# A minibinder against an anchovy TRIM14-like protein

The target, tripartite motif-containing protein 14-like from Engraulis encrasicolus (possibly a single domain): MAQSIEMCLPKDQLKKRLTCLVCKDIFKDPYQLPCPTLNKYTANPFLHVSDDLLTVRRLKNPQYYPPHPLRFTEDPQVLSTQCASHGRHYWELEAEGSWDIAVTYETITTTLSAFGTDAQSWSLRHDSKGRLFAYHTGERQRIHKSLTHNTIGVVVDFYEGEIIFKEMGTTYNHLHTFEVDLNQPVCLGLGLFRPDLNTTISVKKNYSG

The starting binder, 74 residues long: DDDDDDDDYYLERIKDLIAAYRNMKKNGKIKPSPAQEALFEAMEEAAETMTDKEGLRALYRAFRALLMALLAQQ

Computed backbone of the complex, before any changes:
């Protein structure tokens, strides 16, 4: 138990007070949550989840995973173990290559749908050409911005009914906002669709306020 | 819009599965039976001529099912 807590990302320790200036700009009184982990039992066979459960990598060859009712079998996707149900939440991710970073209702485990293809999820997609898209209900919207950093912030705001994607650096830049009537818990979803890229996503921060 | 990766999604996923099959067979990670090899070759031939999106999705699912079965028997 103590070893797993110490293997979380720096500054994401349970009970440690927050010193992040970006989180204090977004939240009135932020503090760290337990280290966010990826649910390896949801991971598609083309995805490898690191031992500390914080990094997912796309594989060229699939691995055998035992069947599991919550496992994505068609799409190379994985879910977080922690979900948000009220208030404001923030995930910060380092992501390289082509990827989806999504916010999804837990109900997606009953359909195992690709992120952004139905009403259950809202996805930011970075494709192999470096283009960004907002994706929801199978409808995509080109975001005419290019990333200059590999750090993405995701804000879920149950008070305002918003899902906000940002690029994080010395300052942060808005990428897209979904206006949503959030009426159930939401989890983080990660997708890694292209095996010819060294695509990884690492969860770095998880805050609440 | 015509440059969207989604337009070629299943074709690219099939190519990935074919490459994985051959790599794992060469490296000994899977050991297909003669019947499984014949099925793979039939599906590969079908993929060379398939242009229908729903047909490509069905082939992708068939390739995935075969590959998962082969991995499970190891």
């Amino acid at each position: 138990m103590a070893q797993s807590i110490e293997m979380c990302l720096p500054k994401d320790q349970l009970k440690k007070r927050l010193t992040c200036l970006v989180c204090k700009d977004i939240f009135k009184d932020p503090y760290q949550l337990p280290c966010p982990t990826l649910n390896k039992y949801t991971a598609n066979p083309f995805l490898h989840v690191s031992d500390d459960l914080l990094t997912v990598r796309r594989l060229k060859n699939p691995q055998y995973y035992p069947p599991h009712p919550l496992r994505f079998t068609e799409d190379p996707q994985v879910l977080s173990t922690q979900c948000a149900s009220h208030g404001r939440h923030y995930w910060e991710l380092e992501a390289e290559g082509s990827w989806d970073i999504a916010v999804t209702y837990e109900t997606i485990t009953t359909t195992l749908s690709a992120f952004g293809t139905d009403a259950q999820s809202w996805s930011l997609r970075h494709d192999s050409k470096g283009r960004l898209f907002a994706y929801h209900t199978g409808e995509r919207q080109r975001i005419h911005k290019s990333l200059t950093h590999n750090t993405i912030g995701v804000v879920v705001d149950f008070y305002e009914g918003e899902i906000i994607f940002k690029e994080m650096g010395t300052t942060y830049n808005h990428l897209h906002t979904f206006e949503v009537d959030l009426n159930q818990p939401v989890c983080l979803g990660l997708g890694l669709f292209r095996p010819d890229l060294n695509t990884t996503i690492s969860v770095k921060k998880n805050y609440s306020g | 819009d015509d440059d969207d990766d989604d337009d070629d999604y299943y074709l690219e996923r099939i190519k990935d599965l074919i490459a994985a099959y051959r790599n794992m067979k060469k490296n000994g990670k899977i050991k297909p039976s003669p019947a499984q090899e014949a099925l793979f070759e039939a599906m590969e031939e079908a993929a060379e001529t398939m242009t229908d999106k729903e047909g490509l999705r069905a082939l992708y699912r068939a390739f995935r099912a075969l590959l998962m079965a082969l991995l499970a028997q190891q």

The site consisted mostly of target loops. Binder helices 1 and 3 lay against target P45, F46, N61, P62 and Y64, with salt bridges to target R58 and E74. The binder's acidic N-terminal loop reached target strand residues R125, Y135 and R140.

All structures and effects came from comparing computational predictions, and none was measured. Each variant was judged against the template, the best design up to that point. Residues belong to the binder unless marked as the target's.

## The N-terminal loop and the helical face

With D5S, predicted binding to the target was comparable. D5 had sat near the like charge of target D127, while S5 only grazed target R140, and Y9 lost its packing against target F193. Removing the apparent repulsion brought no net benefit, so the template stayed.

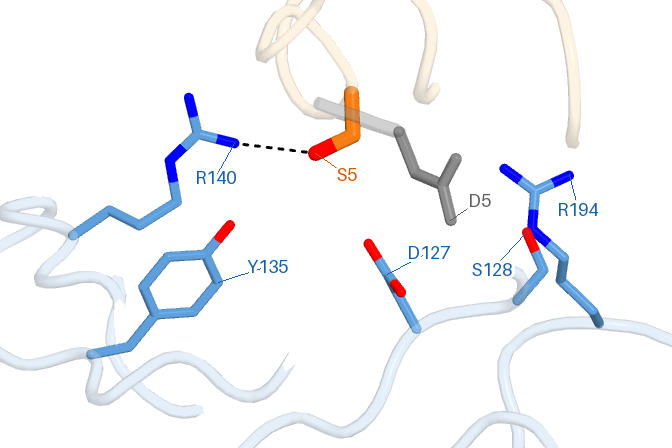
D5S near target D127, Y135 and R140, with the old side chain in gray, the new in orange and target residues in blue. Here and below, any dashes link polar atoms that lie close in one sampled model; the text counts only contacts that most of the models share.

The takeaway for D3F+R61K+L71F was that modelled binding deteriorated. Loop residue D3 had only brushed target R131, but in helix 3, R61 had formed a salt bridge with target E74 and L71 had rested on target P62. The variant could not be placed reliably and was dropped, with no single swap to blame.

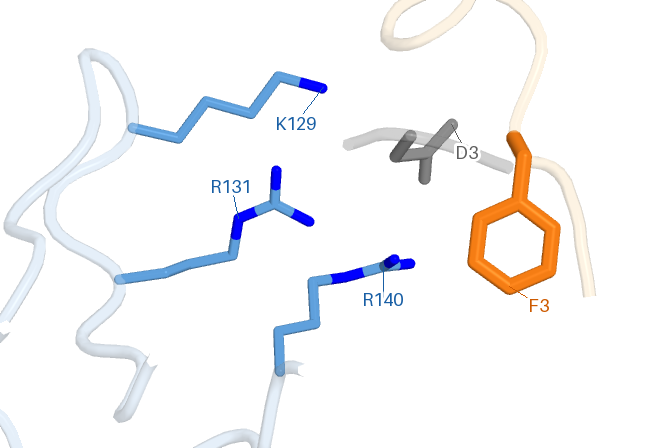
D3F, overlaid on the template's pose, near target K129, R131 and R140.

In the modelled complex, D6V was an affinity-neutral change. Valine gave up the loop's salt bridge to target R125 and hydrogen bond to target Y135, and Y9 slipped off target F193. Those polar contacts were apparently dispensable, and the template was unchanged.

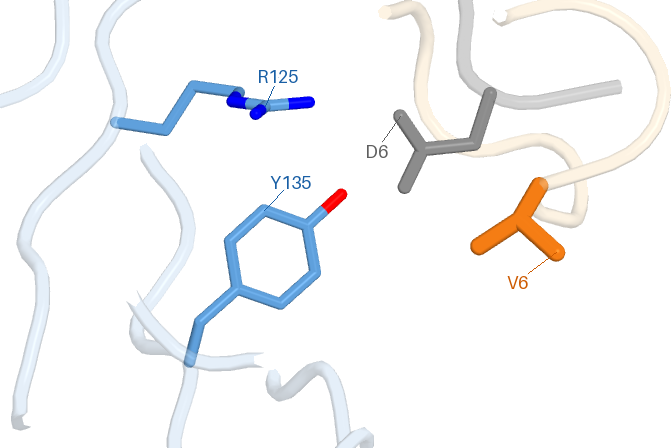
D6V beside target R125 and Y135.

Y9L+A20P+L71Y seemed to hurt predicted binding. Y9 had hydrogen-bonded to target D75 and leaned on target F193, A20 had skimmed target K60, N61 and P62, and L71 had covered that proline. No trustworthy pose emerged, and the swaps were discarded. P20 may have disrupted helix 1, although its effect was not isolated.

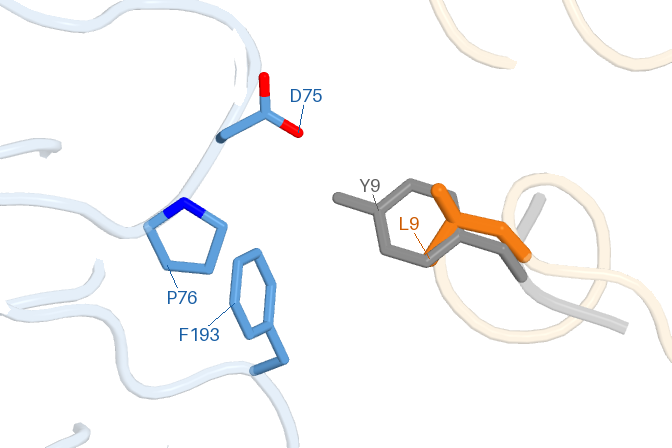
Y9L, overlaid on the template's pose, near target D75, P76 and F193.

## Helix 1 and the target loop around N61

With M24F, binding was likely to be poorer. M24 had nestled against target N61 and P62, whereas the variant had no dependable placement. A rigid aromatic ring may have fitted this spot less well than flexible methionine, which stayed in the template.

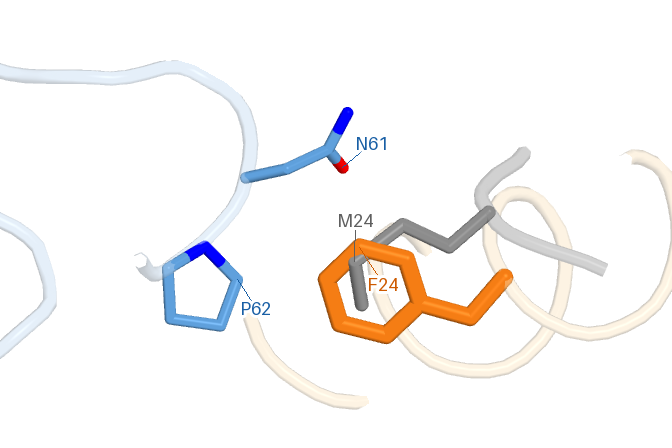
M24F beside target N61 and P62.

For N23D, the takeaway was improved predicted binding. Aspartate kept the hydrogen bond to target N61, packed against it, and added a salt bridge to target K60, although D4 eased away from target R140. Placing a negative charge beside a lysine with almost no change in shape probably explained the gain. This variant became the template.

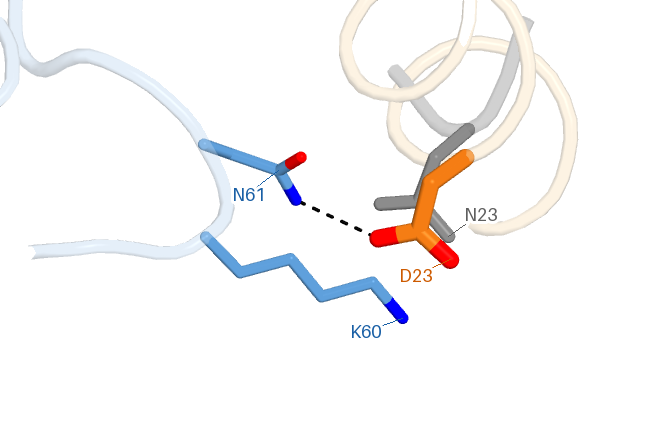
N23D beside target K60 and N61.

R13Y+L17Y+A20E+A72V was computed to be a strongly affinity-reducing change. R13 had hydrogen-bonded to the backbone of target F193 despite lying near positive target R58, while L17, A20 and A72 had packed against target F46, N61 and Y64, respectively. Enlarging those packing residues may have crowded the interface, but no reliable pose was available to check. None of the swaps was kept.

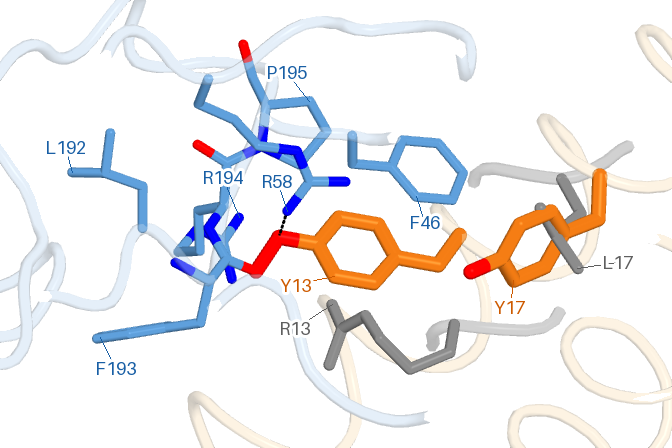
R13Y and L17Y near target F46, R58 and F193.

D23E+M24Q+L67I appeared to weaken modelled binding. E23 still paired with target K60 but lost its contacts with target N61. Q24 retained target N61 without target P62, and I67 in helix 3 scarcely reached that proline. A looser fit around this target loop was the likely cost, and the template stood.

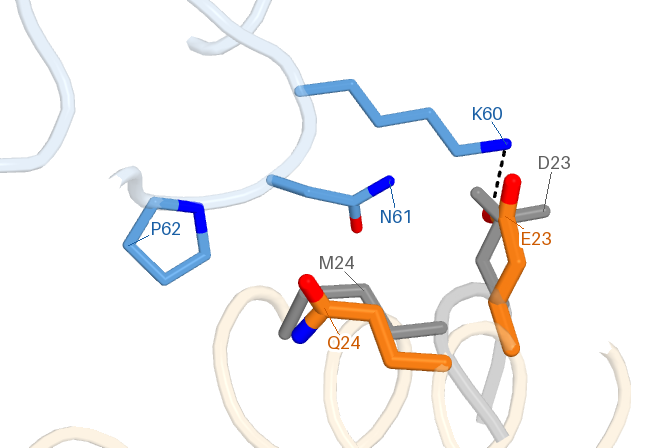
D23E and M24Q beside target K60, N61 and P62.

## Along helix 1 and its flanks

With D2E+Y9S+M24H+L71E, binding was expected to be far poorer. D2 had made a backbone hydrogen bond to target R140, Y9 had bonded to target D75, and M24 and L71 together had covered target N61, P62 and Y64. The variant found no convincing pose and was set aside. Polar side chains may have suited the surface around target P62 badly, though the swaps could not be separated.

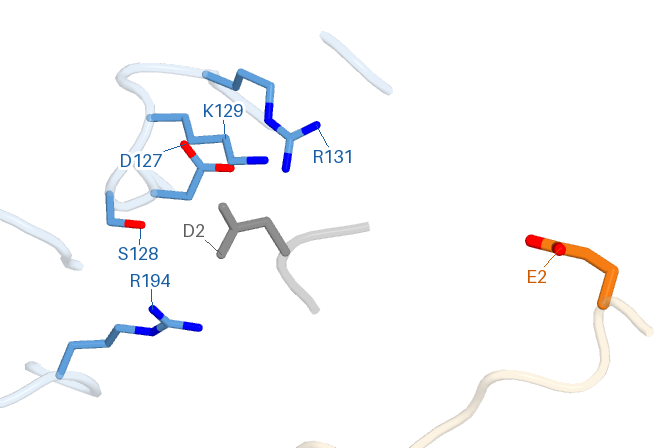
D2E, overlaid on the template's pose, near target D127, K129 and R194.

The prediction for D3A+R13N+A19Q was that binding deteriorated. N13 lost the hydrogen bond R13 had made to the backbone of target F193, and D23 lost its bond to target N61. In return, A3 gained a backbone hydrogen bond to target R140, E12 packed against target R194, and Q19 just reached target K60. The losses apparently weighed more, and the template remained.

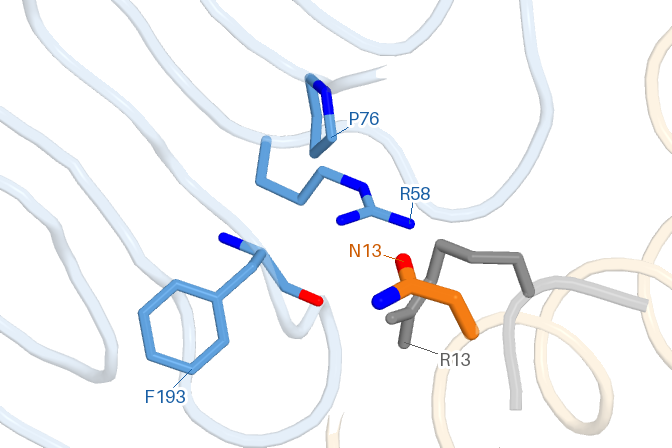
R13N near target R58, P76 and F193.

For the binder in the complex, M24L was predicted to be affinity-neutral. Leucine stayed against target N61 but let go of target P62, suggesting that an aliphatic side chain could serve here without touching both. The template kept methionine.

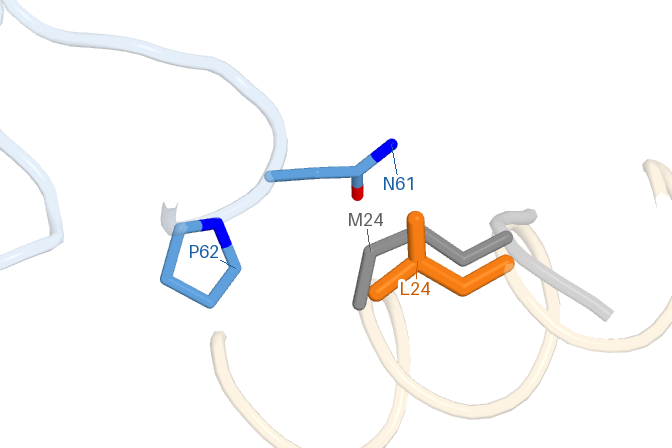
M24L beside target N61 and P62.

A20Q+N27S+R57S seemed to hurt computed binding badly. A20 had sat against target N61, N27 had lacked a stable partner, and R57 in helix 3 had paired with target E74. Crowding at position 20 and loss of the salt bridge were both plausible causes, but the variant's placement was too uncertain to tell. It was not carried forward.

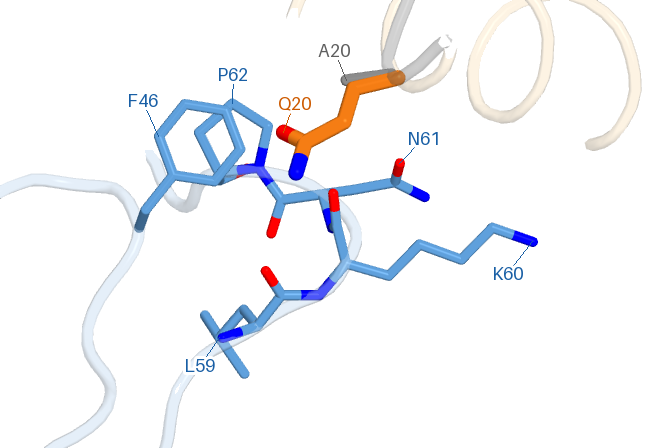
A20Q, overlaid on the template's pose, near target F46, N61 and P62.

## The N-terminal loop and the target strands

With D4F, binding was likely to be better. D4 had hardly touched target R140, whereas F4 packed against target R125, D127, F133 and R140 and made a backbone hydrogen bond to the last. The ring probably benefited from lying among an aromatic neighbour and long arginine side chains. F4 entered the template.

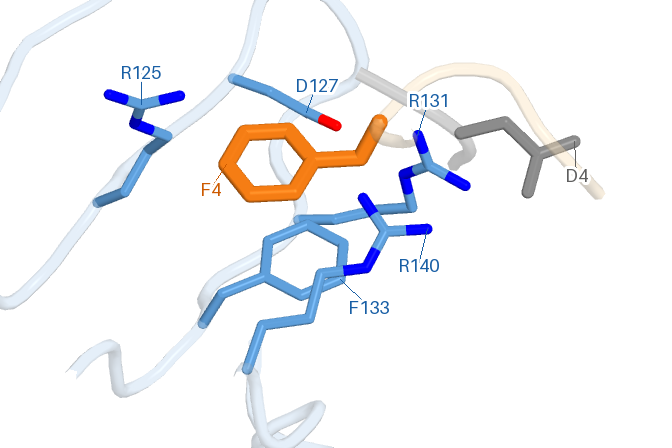
D4F, with the old binder overlaid on the new pose, among target R125, D127, F133 and R140.

The takeaway for D3E+D8A+A72K was that modelled binding improved. Where D3 had merely brushed target R131, E3 formed a salt bridge with target R194, hydrogen-bonded to target S98 and S128, and packed against target D127. Position 8 still had no lasting contact, K72 lay on target Y64 as alanine had, and Y9 regained target F193. The contacts pointed to glutamate's longer reach without isolating it, and all three swaps joined the template.

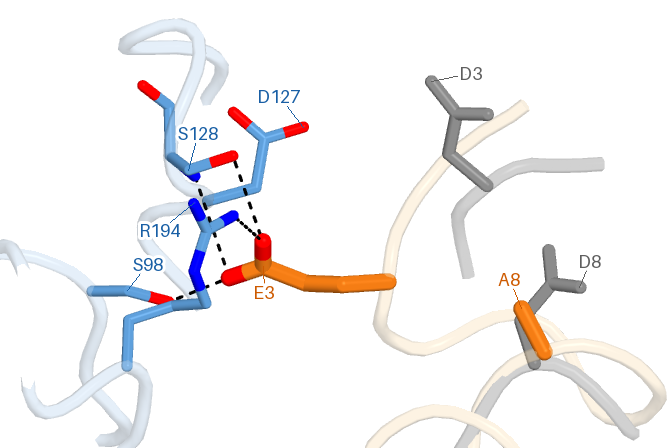
D3E and D8A, with the old binder overlaid on the new pose, shown with target S98, S128 and R194.

## The helices at target E74 and D75

In the predicted complex, R13K+D16E+A20S+R64F was an affinity-enhancing change. R13 had been near the like charge of target R58, while K13 paired with target D75 and bonded to the backbone of target E74. E16 preserved the salt bridge to target R58, and S20 exchanged packing against target F46 and N61 for a hydrogen bond to the latter.

In helix 3, F64 packed against target P45 and T73, and Y60 moved its hydrogen bond from the backbone of target E74 to that of target T73, formerly R64's partner. Y9 and D23 lost some packing. Better charge matching and the new nonpolar contact may both have contributed, and the whole set passed into the template.

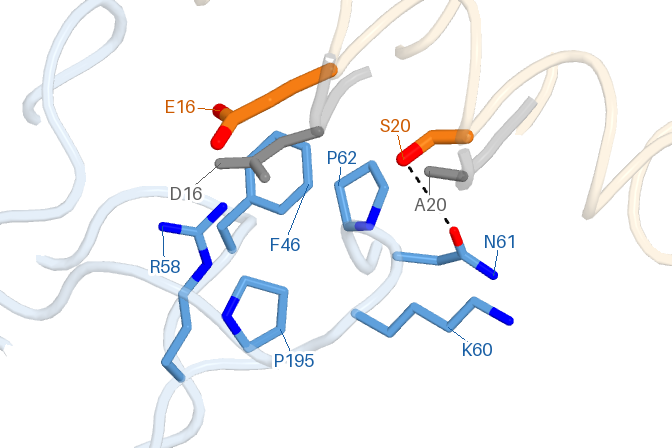
A20S and D16E near target F46, R58, K60 and N61.

Y9K+E12R+M24L seemed to help predicted binding. K9 replaced tyrosine's hydrogen bond to target D75 with a salt bridge, position 12 remained without a steady partner, and L24 again kept only target N61. In the loop, E3 gained contacts with target R125 and F193 and D5 with target T117, while F4 left target R125. Since M24L alone had been neutral earlier, added positive charge near the target's acidic patch was a plausible explanation. All three swaps were retained.

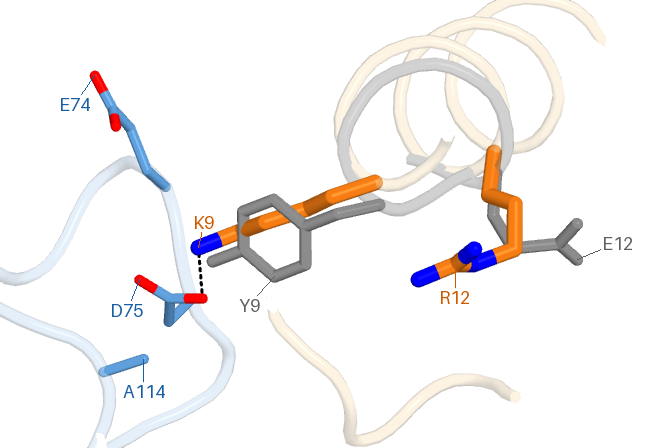
Y9K and E12R shown with target E74, D75 and A114.

## The whole interface

That last variant was the best overall, with far better predicted binding than the start and a confidently modelled interface. It carried D3E+D4F+D8A+Y9K+E12R+R13K+D16E+A20S+N23D+M24L+R64F+A72K.

Its sequence: DDEFDDDAKYLRKIKELIASYRDLKKNGKIKPSPAQEALFEAMEEAAETMTDKEGLRALYRAFFALLMALLKQQ

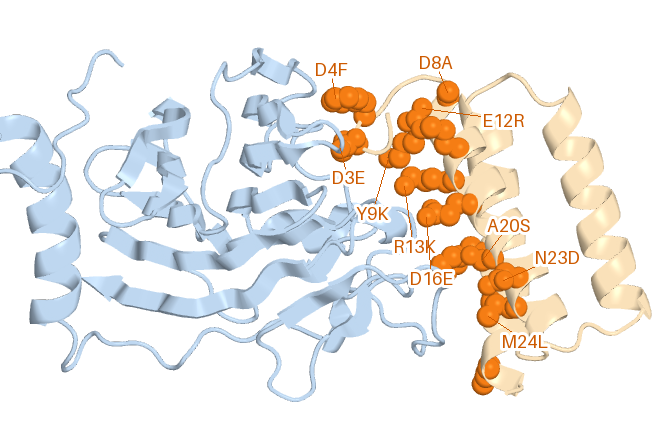
The final complex, with the target in pale blue, the binder in pale orange and side chains that differ from the start as orange spheres.

The predictions favored matched charges around a nonpolar core. Basic side chains at 9, 13, 57 and 61 met target E74 and D75, while acidic ones at 16 and 23 met target R58 and K60. Hydrophobic L17, F64, L67, M68 and L71 covered target P45, F46, P62 and Y64. The clearest evidence, from single swaps, supported aspartate at 23 and phenylalanine at 4, against target R140. Beside target N61, the favored designs had alanine or serine at 20 and methionine or leucine at 24.

The predictions argued directly against phenylalanine at 24. Less certainly, because these swaps came in groups, they discouraged proline or long side chains at 20, polar residues at 24, aromatic or acidic replacements for L71, and removing the positive charge at 57.